# Reading a nanobody interface on a glyoxalase-family protein

The binder covers a patch of greasy strand residues bordered by loops carrying aromatic, polar and charged side chains. The target is a glyoxalase/fosfomycin resistance/dioxygenase domain-containing protein from Lewinellaceae, and the binder is a nanobody (VHH).

Target sequence: MTESTINPAMATRWIEIPVSDFDRGKQFYEQVFQTDIEVIELGDLRMGTFKDSSVAICHHPQFYFPAKEGMIVYFKAAEDMEAMQNRVVAAGGEILIPWRVISPEQGSMALFLDSEGNRVGVRS

Starting nanobody: QVQLVESGGGLVQAGASLRLSCAASGSISDNDIIYMGWYRQAPGKQRELVAAILNGFDNINYADSVKGRFTISRDRAKNMVYLQMNSLKPEDTAVYYCNFLYILDGRLRLSWGQGTQVTVSS

Every structure and effect here comes from a computer model, and none is measured. Numbering runs sequentially along each chain rather than by an antibody scheme. Each candidate carries swaps in the binder and is compared with the incumbent, the best design so far.

## N59→H

N59 in CDR2 only grazes target H60, Q62 and F63. What does histidine do here?

Prediction: The swap is helpful, and the candidate becomes the incumbent. H59 hydrogen-bonds to target Q62 and rests against F63, while binder F57 gains target Y64. A polar ring probably suits this aromatic loop.

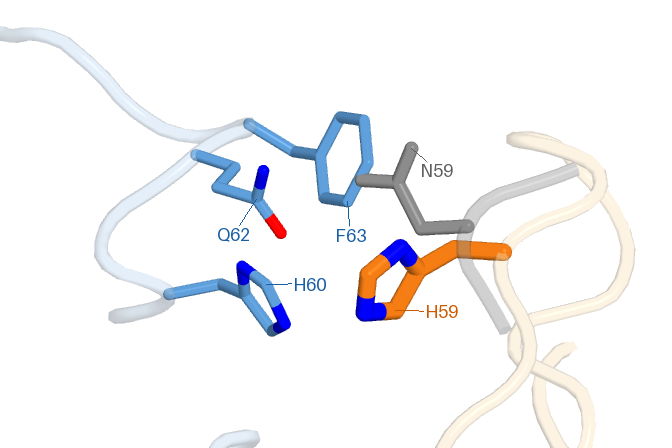
N59→H beside target H60, Q62 and F63, with the old side chain gray, the new one orange and target residues blue. Throughout, dashed lines are the polar contacts of just the one model drawn; the description keeps to bonds found in a majority of the models.

## R107→H

R107 in CDR3 lies against target D52 and S53, hydrogen-bonding to S54 and the D52 backbone. How does histidine compare?

Prediction: It is very harmful, leaving no reliable pose. Histidine likely lacks the reach and charge that suit this acidic, polar loop.

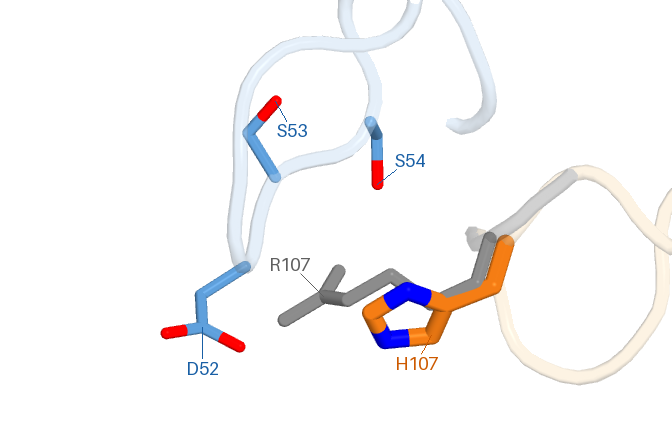
R107→H with target D52, S53 and S54.

## Y35→F

Y35 in CDR1 leans on target L42 and L45. What happens without its hydroxyl?

Prediction: The swap is harmless but brings no gain, so Y35 stays. F35 keeps both leucines, suggesting that the ring does the work. Binder R107 loses its bond to the target D52 backbone.

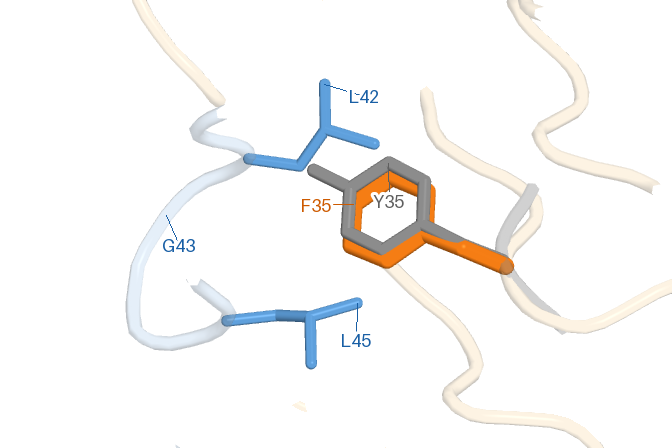
Y35→F with target L42, G43 and L45.

## Y35→E

What if an acid replaces the same ring on target L42 and L45?

Prediction: The candidate is less likely to bind, by the model. E35 reaches only L42, and binder F57 and R107 also lose contacts. A charge probably fits poorly against leucines.

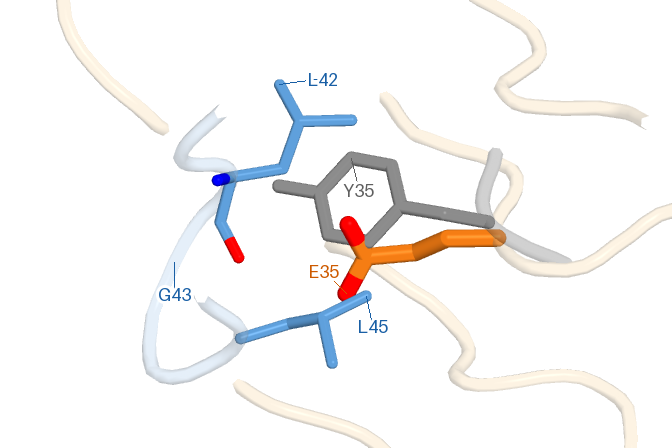
Y35→E with target L42, G43 and L45.

## L54→A/N99→L

L54 in CDR2 touches target H60 and F63, while N99 in CDR3 skims target L42. How does this pair fare?

Prediction: Together the swaps are severely harmful, and the model finds no dependable pose. Lost packing at position 54 is plausible, but either swap could be responsible.

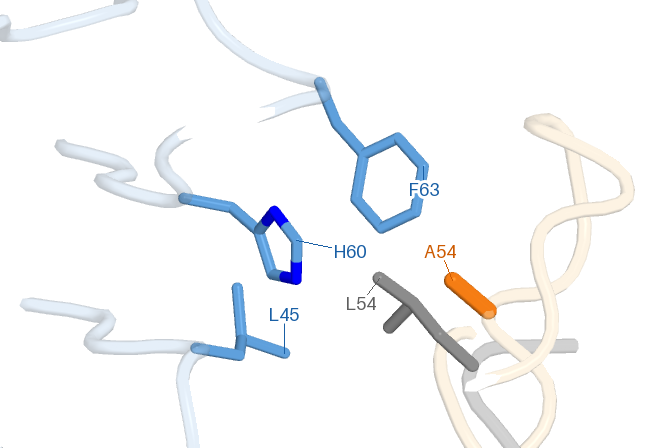
L54→A with target L45, H60 and F63.

## L101→T

L101 in CDR3 sits on target I40 and L42. What follows from threonine?

Prediction: Binding becomes far less likely, with no convincing placement of the nanobody. A shorter, more polar side chain presumably covers these greasy residues poorly.

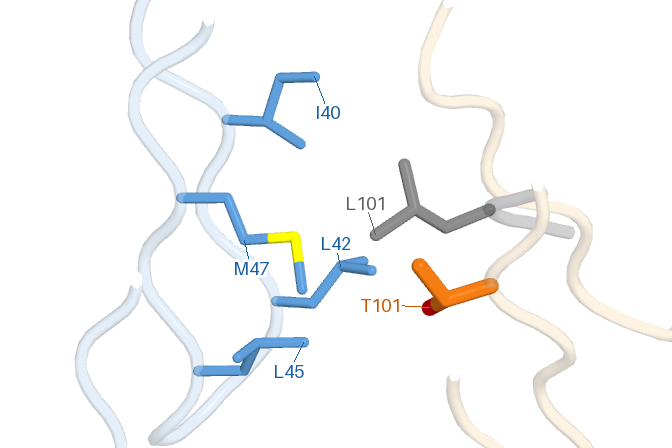
L101→T with target I40, L42, L45 and M47.

## L108→T

L108 in CDR3 nestles among target W14, I40, M47 and T49. How does threonine do there?

Prediction: The swap is strongly harmful, and the pose becomes uncertain. Leucine seems to fill a hydrophobic hollow that threonine cannot.

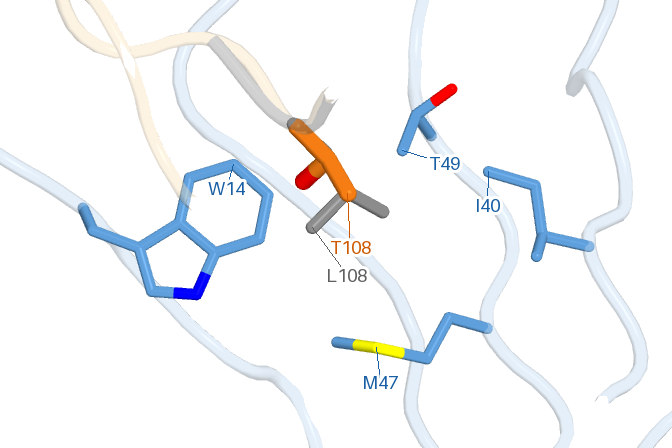
L108→T overlaid on the incumbent's pose, with target W14, I40, M47 and T49.

## I34→V/L101→Q

I34 in CDR1 contacts target M47, and L101 covers target I40 and L42. What do valine and glutamine change?

Prediction: This candidate is much less likely to bind and has no trustworthy pose. Polarity at position 101 is a suspect, given the threonine result, though I34→V may contribute.

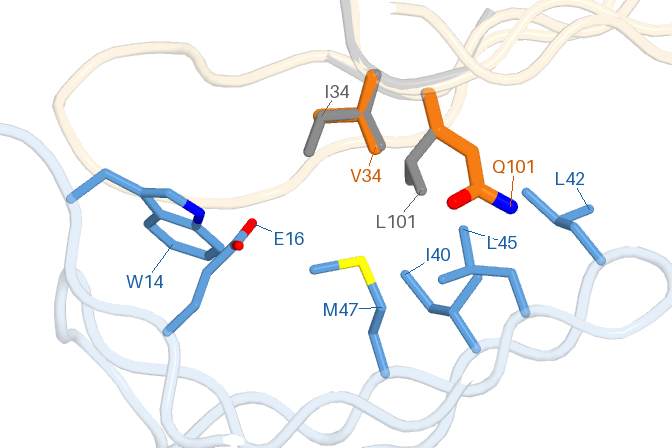
I34→V/L101→Q overlaid on the incumbent's pose, with target W14, E16, I40, L42, L45 and M47.

## D30→Y/Y35→W

D30 in CDR1 has no lasting target contact, and Y35 meets target L42 and L45. What comes of these aromatic swaps?

Prediction: The pair is helpful and joins the incumbent. Y30 makes no stable contact, W35 touches L42 but not L45, and binder H59 loses its bond to target Q62. The contacts do not explain the gain, and neither swap can be credited alone.

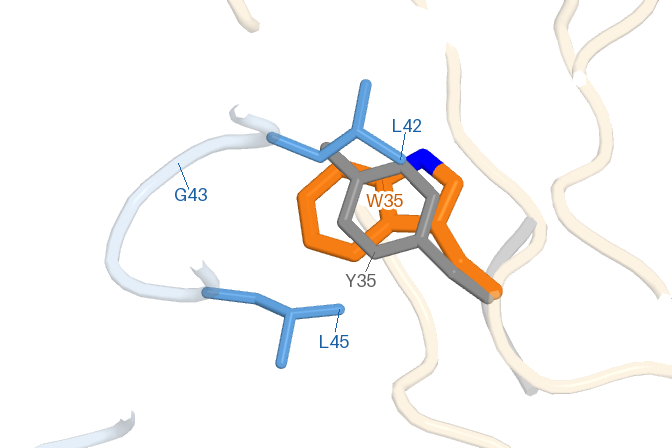
Y35→W with target L42, G43 and L45.

## I34→Y

I34 rests on target M47. How does a larger, hydroxyl-bearing ring compare?

Prediction: It is harmless, with about the same chance of binding, and I34 stays. Y34 keeps M47 and adds packing and hydrogen bonds with target W14 and E16. The cost of burying polar groups may cancel that benefit.

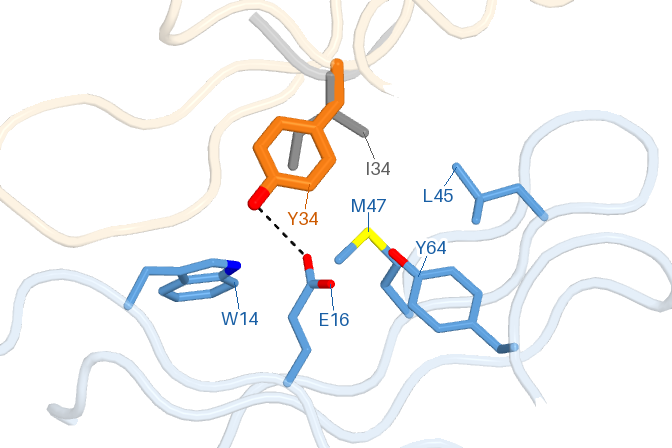
I34→Y with target W14, E16, L45, M47 and Y64.

## I103→F/G106→W

In CDR3, I103 touches target W14, and the G106 backbone hydrogen-bonds to target S54. What does added bulk do?

Prediction: The combination is very harmful. F103 retains W14, but W106 lies against target R13 without the S54 bond. Binder I34 loses target M47, while W35 gains target L45. The loop may be displaced, by either swap or both.

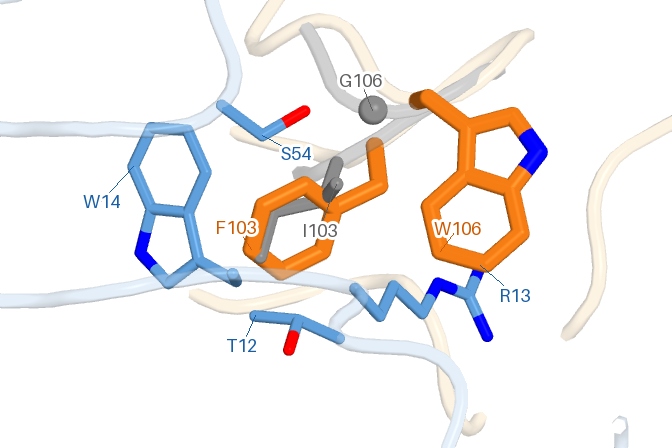
I103→F/G106→W with target T12, R13, W14 and S54.

## S29→Y

S29 in CDR1 makes no persistent contact with the target. What is the effect of tyrosine?

Prediction: The model makes this candidate more likely to bind, and it takes over as incumbent. Y29 merely brushes target R13, too little to explain the gain.

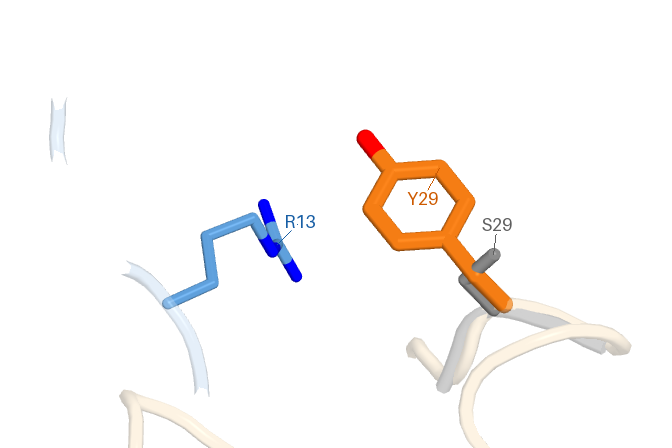
S29→Y with target R13.

## F57→V

F57 in CDR2 lies against target F63 and Y64. How does valine fare?

Prediction: Binding is far less likely. V57 keeps only F63, and binder H59 shifts from target F63 to H60. The ring probably spans the aromatic pair in a way valine cannot.

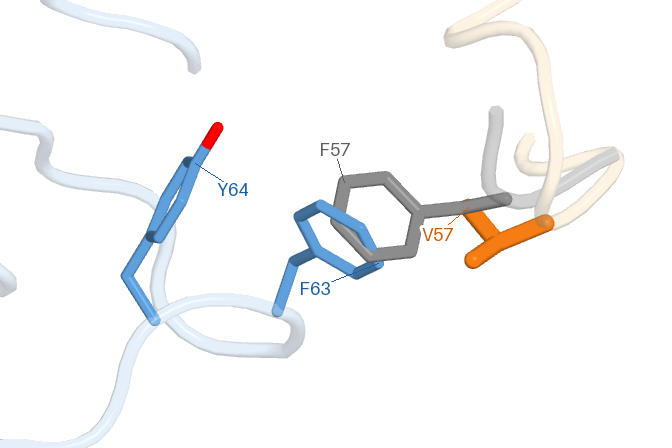
F57→V with target F63 and Y64.

## L54→F

L54 meets target H60 and F63 in that same loop. What does a ring do here?

Prediction: It is strongly harmful, although F54 keeps both partners and adds target L45 and Y64. The contacts give no clear reason, but the ring may crowd a space sized for leucine.

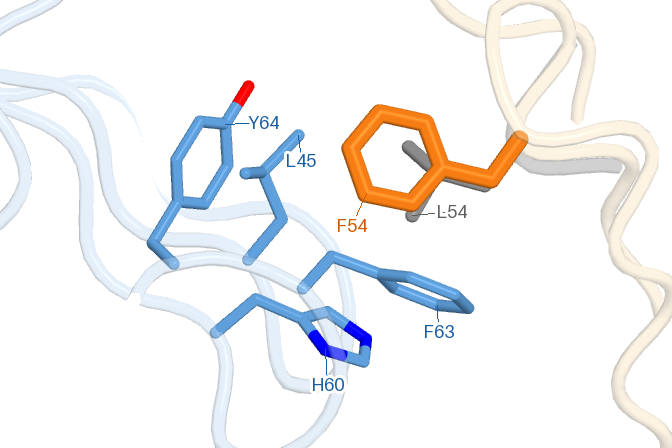
L54→F with target L45, H60, F63 and Y64.

## G106→T

G106 bonds to target S54 through its backbone. What does a small side chain change?

Prediction: The candidate is much less likely to bind. T106 loses that bond and only skims target R13, W14, S53 and S54, while binder R107 leaves S53. With the bond also absent for tryptophan, this turn seems to need glycine's flexibility or small size.

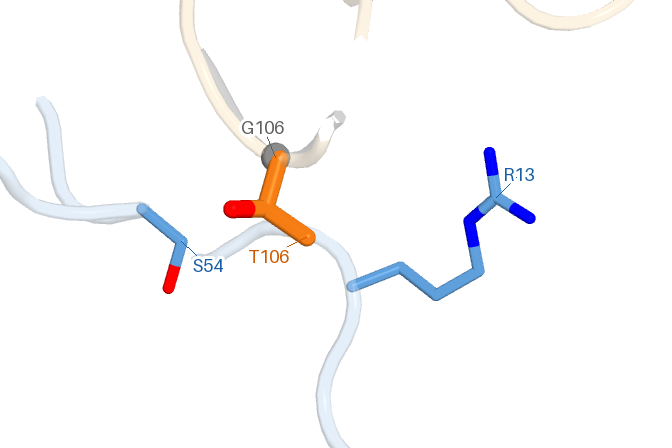
G106→T with target R13 and S54.

## G56→R/I103→L

G56 in CDR2 has no regular target partner, and I103 contacts target W14. How do arginine and leucine do?

Prediction: The swaps are jointly helpful and give a new incumbent. R56 forms a salt bridge with target E16, and L103 keeps W14, though binder D32 loses its salt bridge with target R13. The new charge pair may help, but its share is untested.

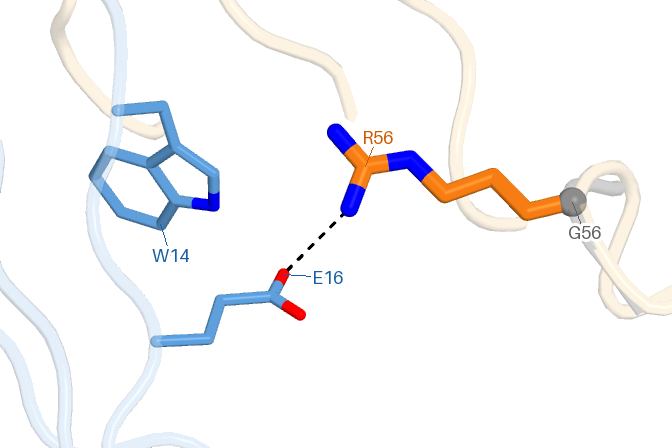
G56→R with target W14 and E16.

## L103→E/L110→F

In CDR3, L103 leans on target W14 and L110 on target L42. What do an acid and a ring bring?

Prediction: The pair is severely harmful and is dropped. E103 keeps W14, and both it and binder D32 form salt bridges with target R13, but F110 has no lasting contact. Lost L42 packing or an acid beside W14 could be the cause.

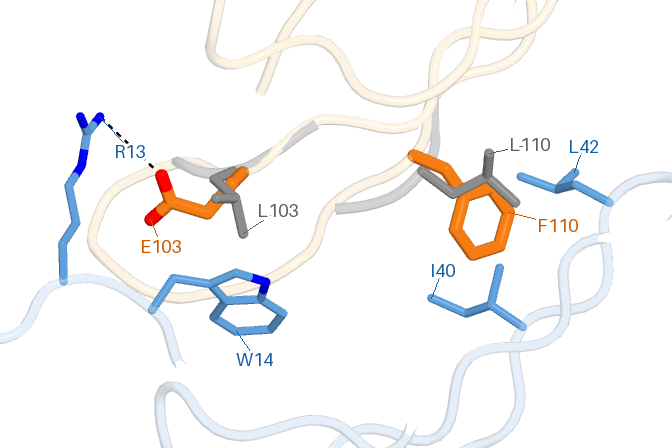
L103→E/L110→F with target R13, W14, I40 and L42.

## The resulting design

The best design carries S29→Y/D30→Y/Y35→W/G56→R/N59→H/I103→L. By the model, it is far more likely to bind than the start, and its interface is predicted with confidence.

Final nanobody: QVQLVESGGGLVQAGASLRLSCAASGSIYYNDIIWMGWYRQAPGKQRELVAAILNRFDHINYADSVKGRFTISRDRAKNMVYLQMNSLKPEDTAVYYCNFLYLLDGRLRLSWGQGTQVTVSS

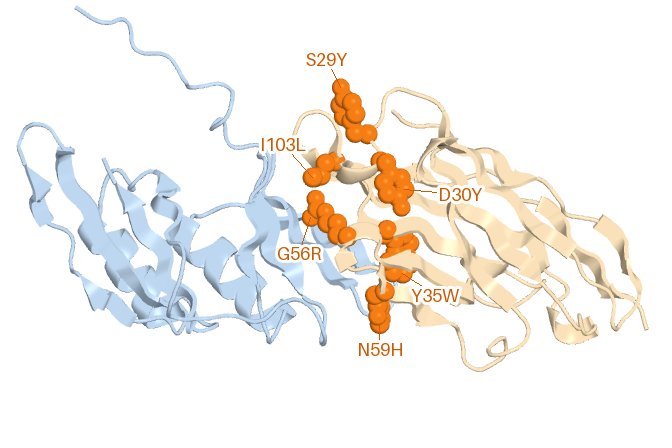
The final complex, with the target pale blue, the binder pale orange and side chains that differ from the start as orange spheres.

## What this target wants

The predictions favor a hydrophobic core, with binder L101 on target I40 and L42, and binder L108 among target W14, I40, M47 and T49. Binder L110, framework Y39 and an aromatic residue at 35 also cover target L42, while an aliphatic residue at 103 meets target W14.

Along the target loop from H60 to Y64, they favor binder L54, F57 and H59. The polar loop from D52 to S54 suits binder G106 and R107, which ends up in a salt bridge with target D52. Binder R56 opposite target E16 and tyrosines at 29 and 30 accompany gains, though only Y29 is tested alone.

The predictions argue against small polar residues in the core, an acid at binder position 35, a ring at 54, valine at 57, histidine at 107 and replacing G106. Extra contacts alone do not make predicted binding more likely.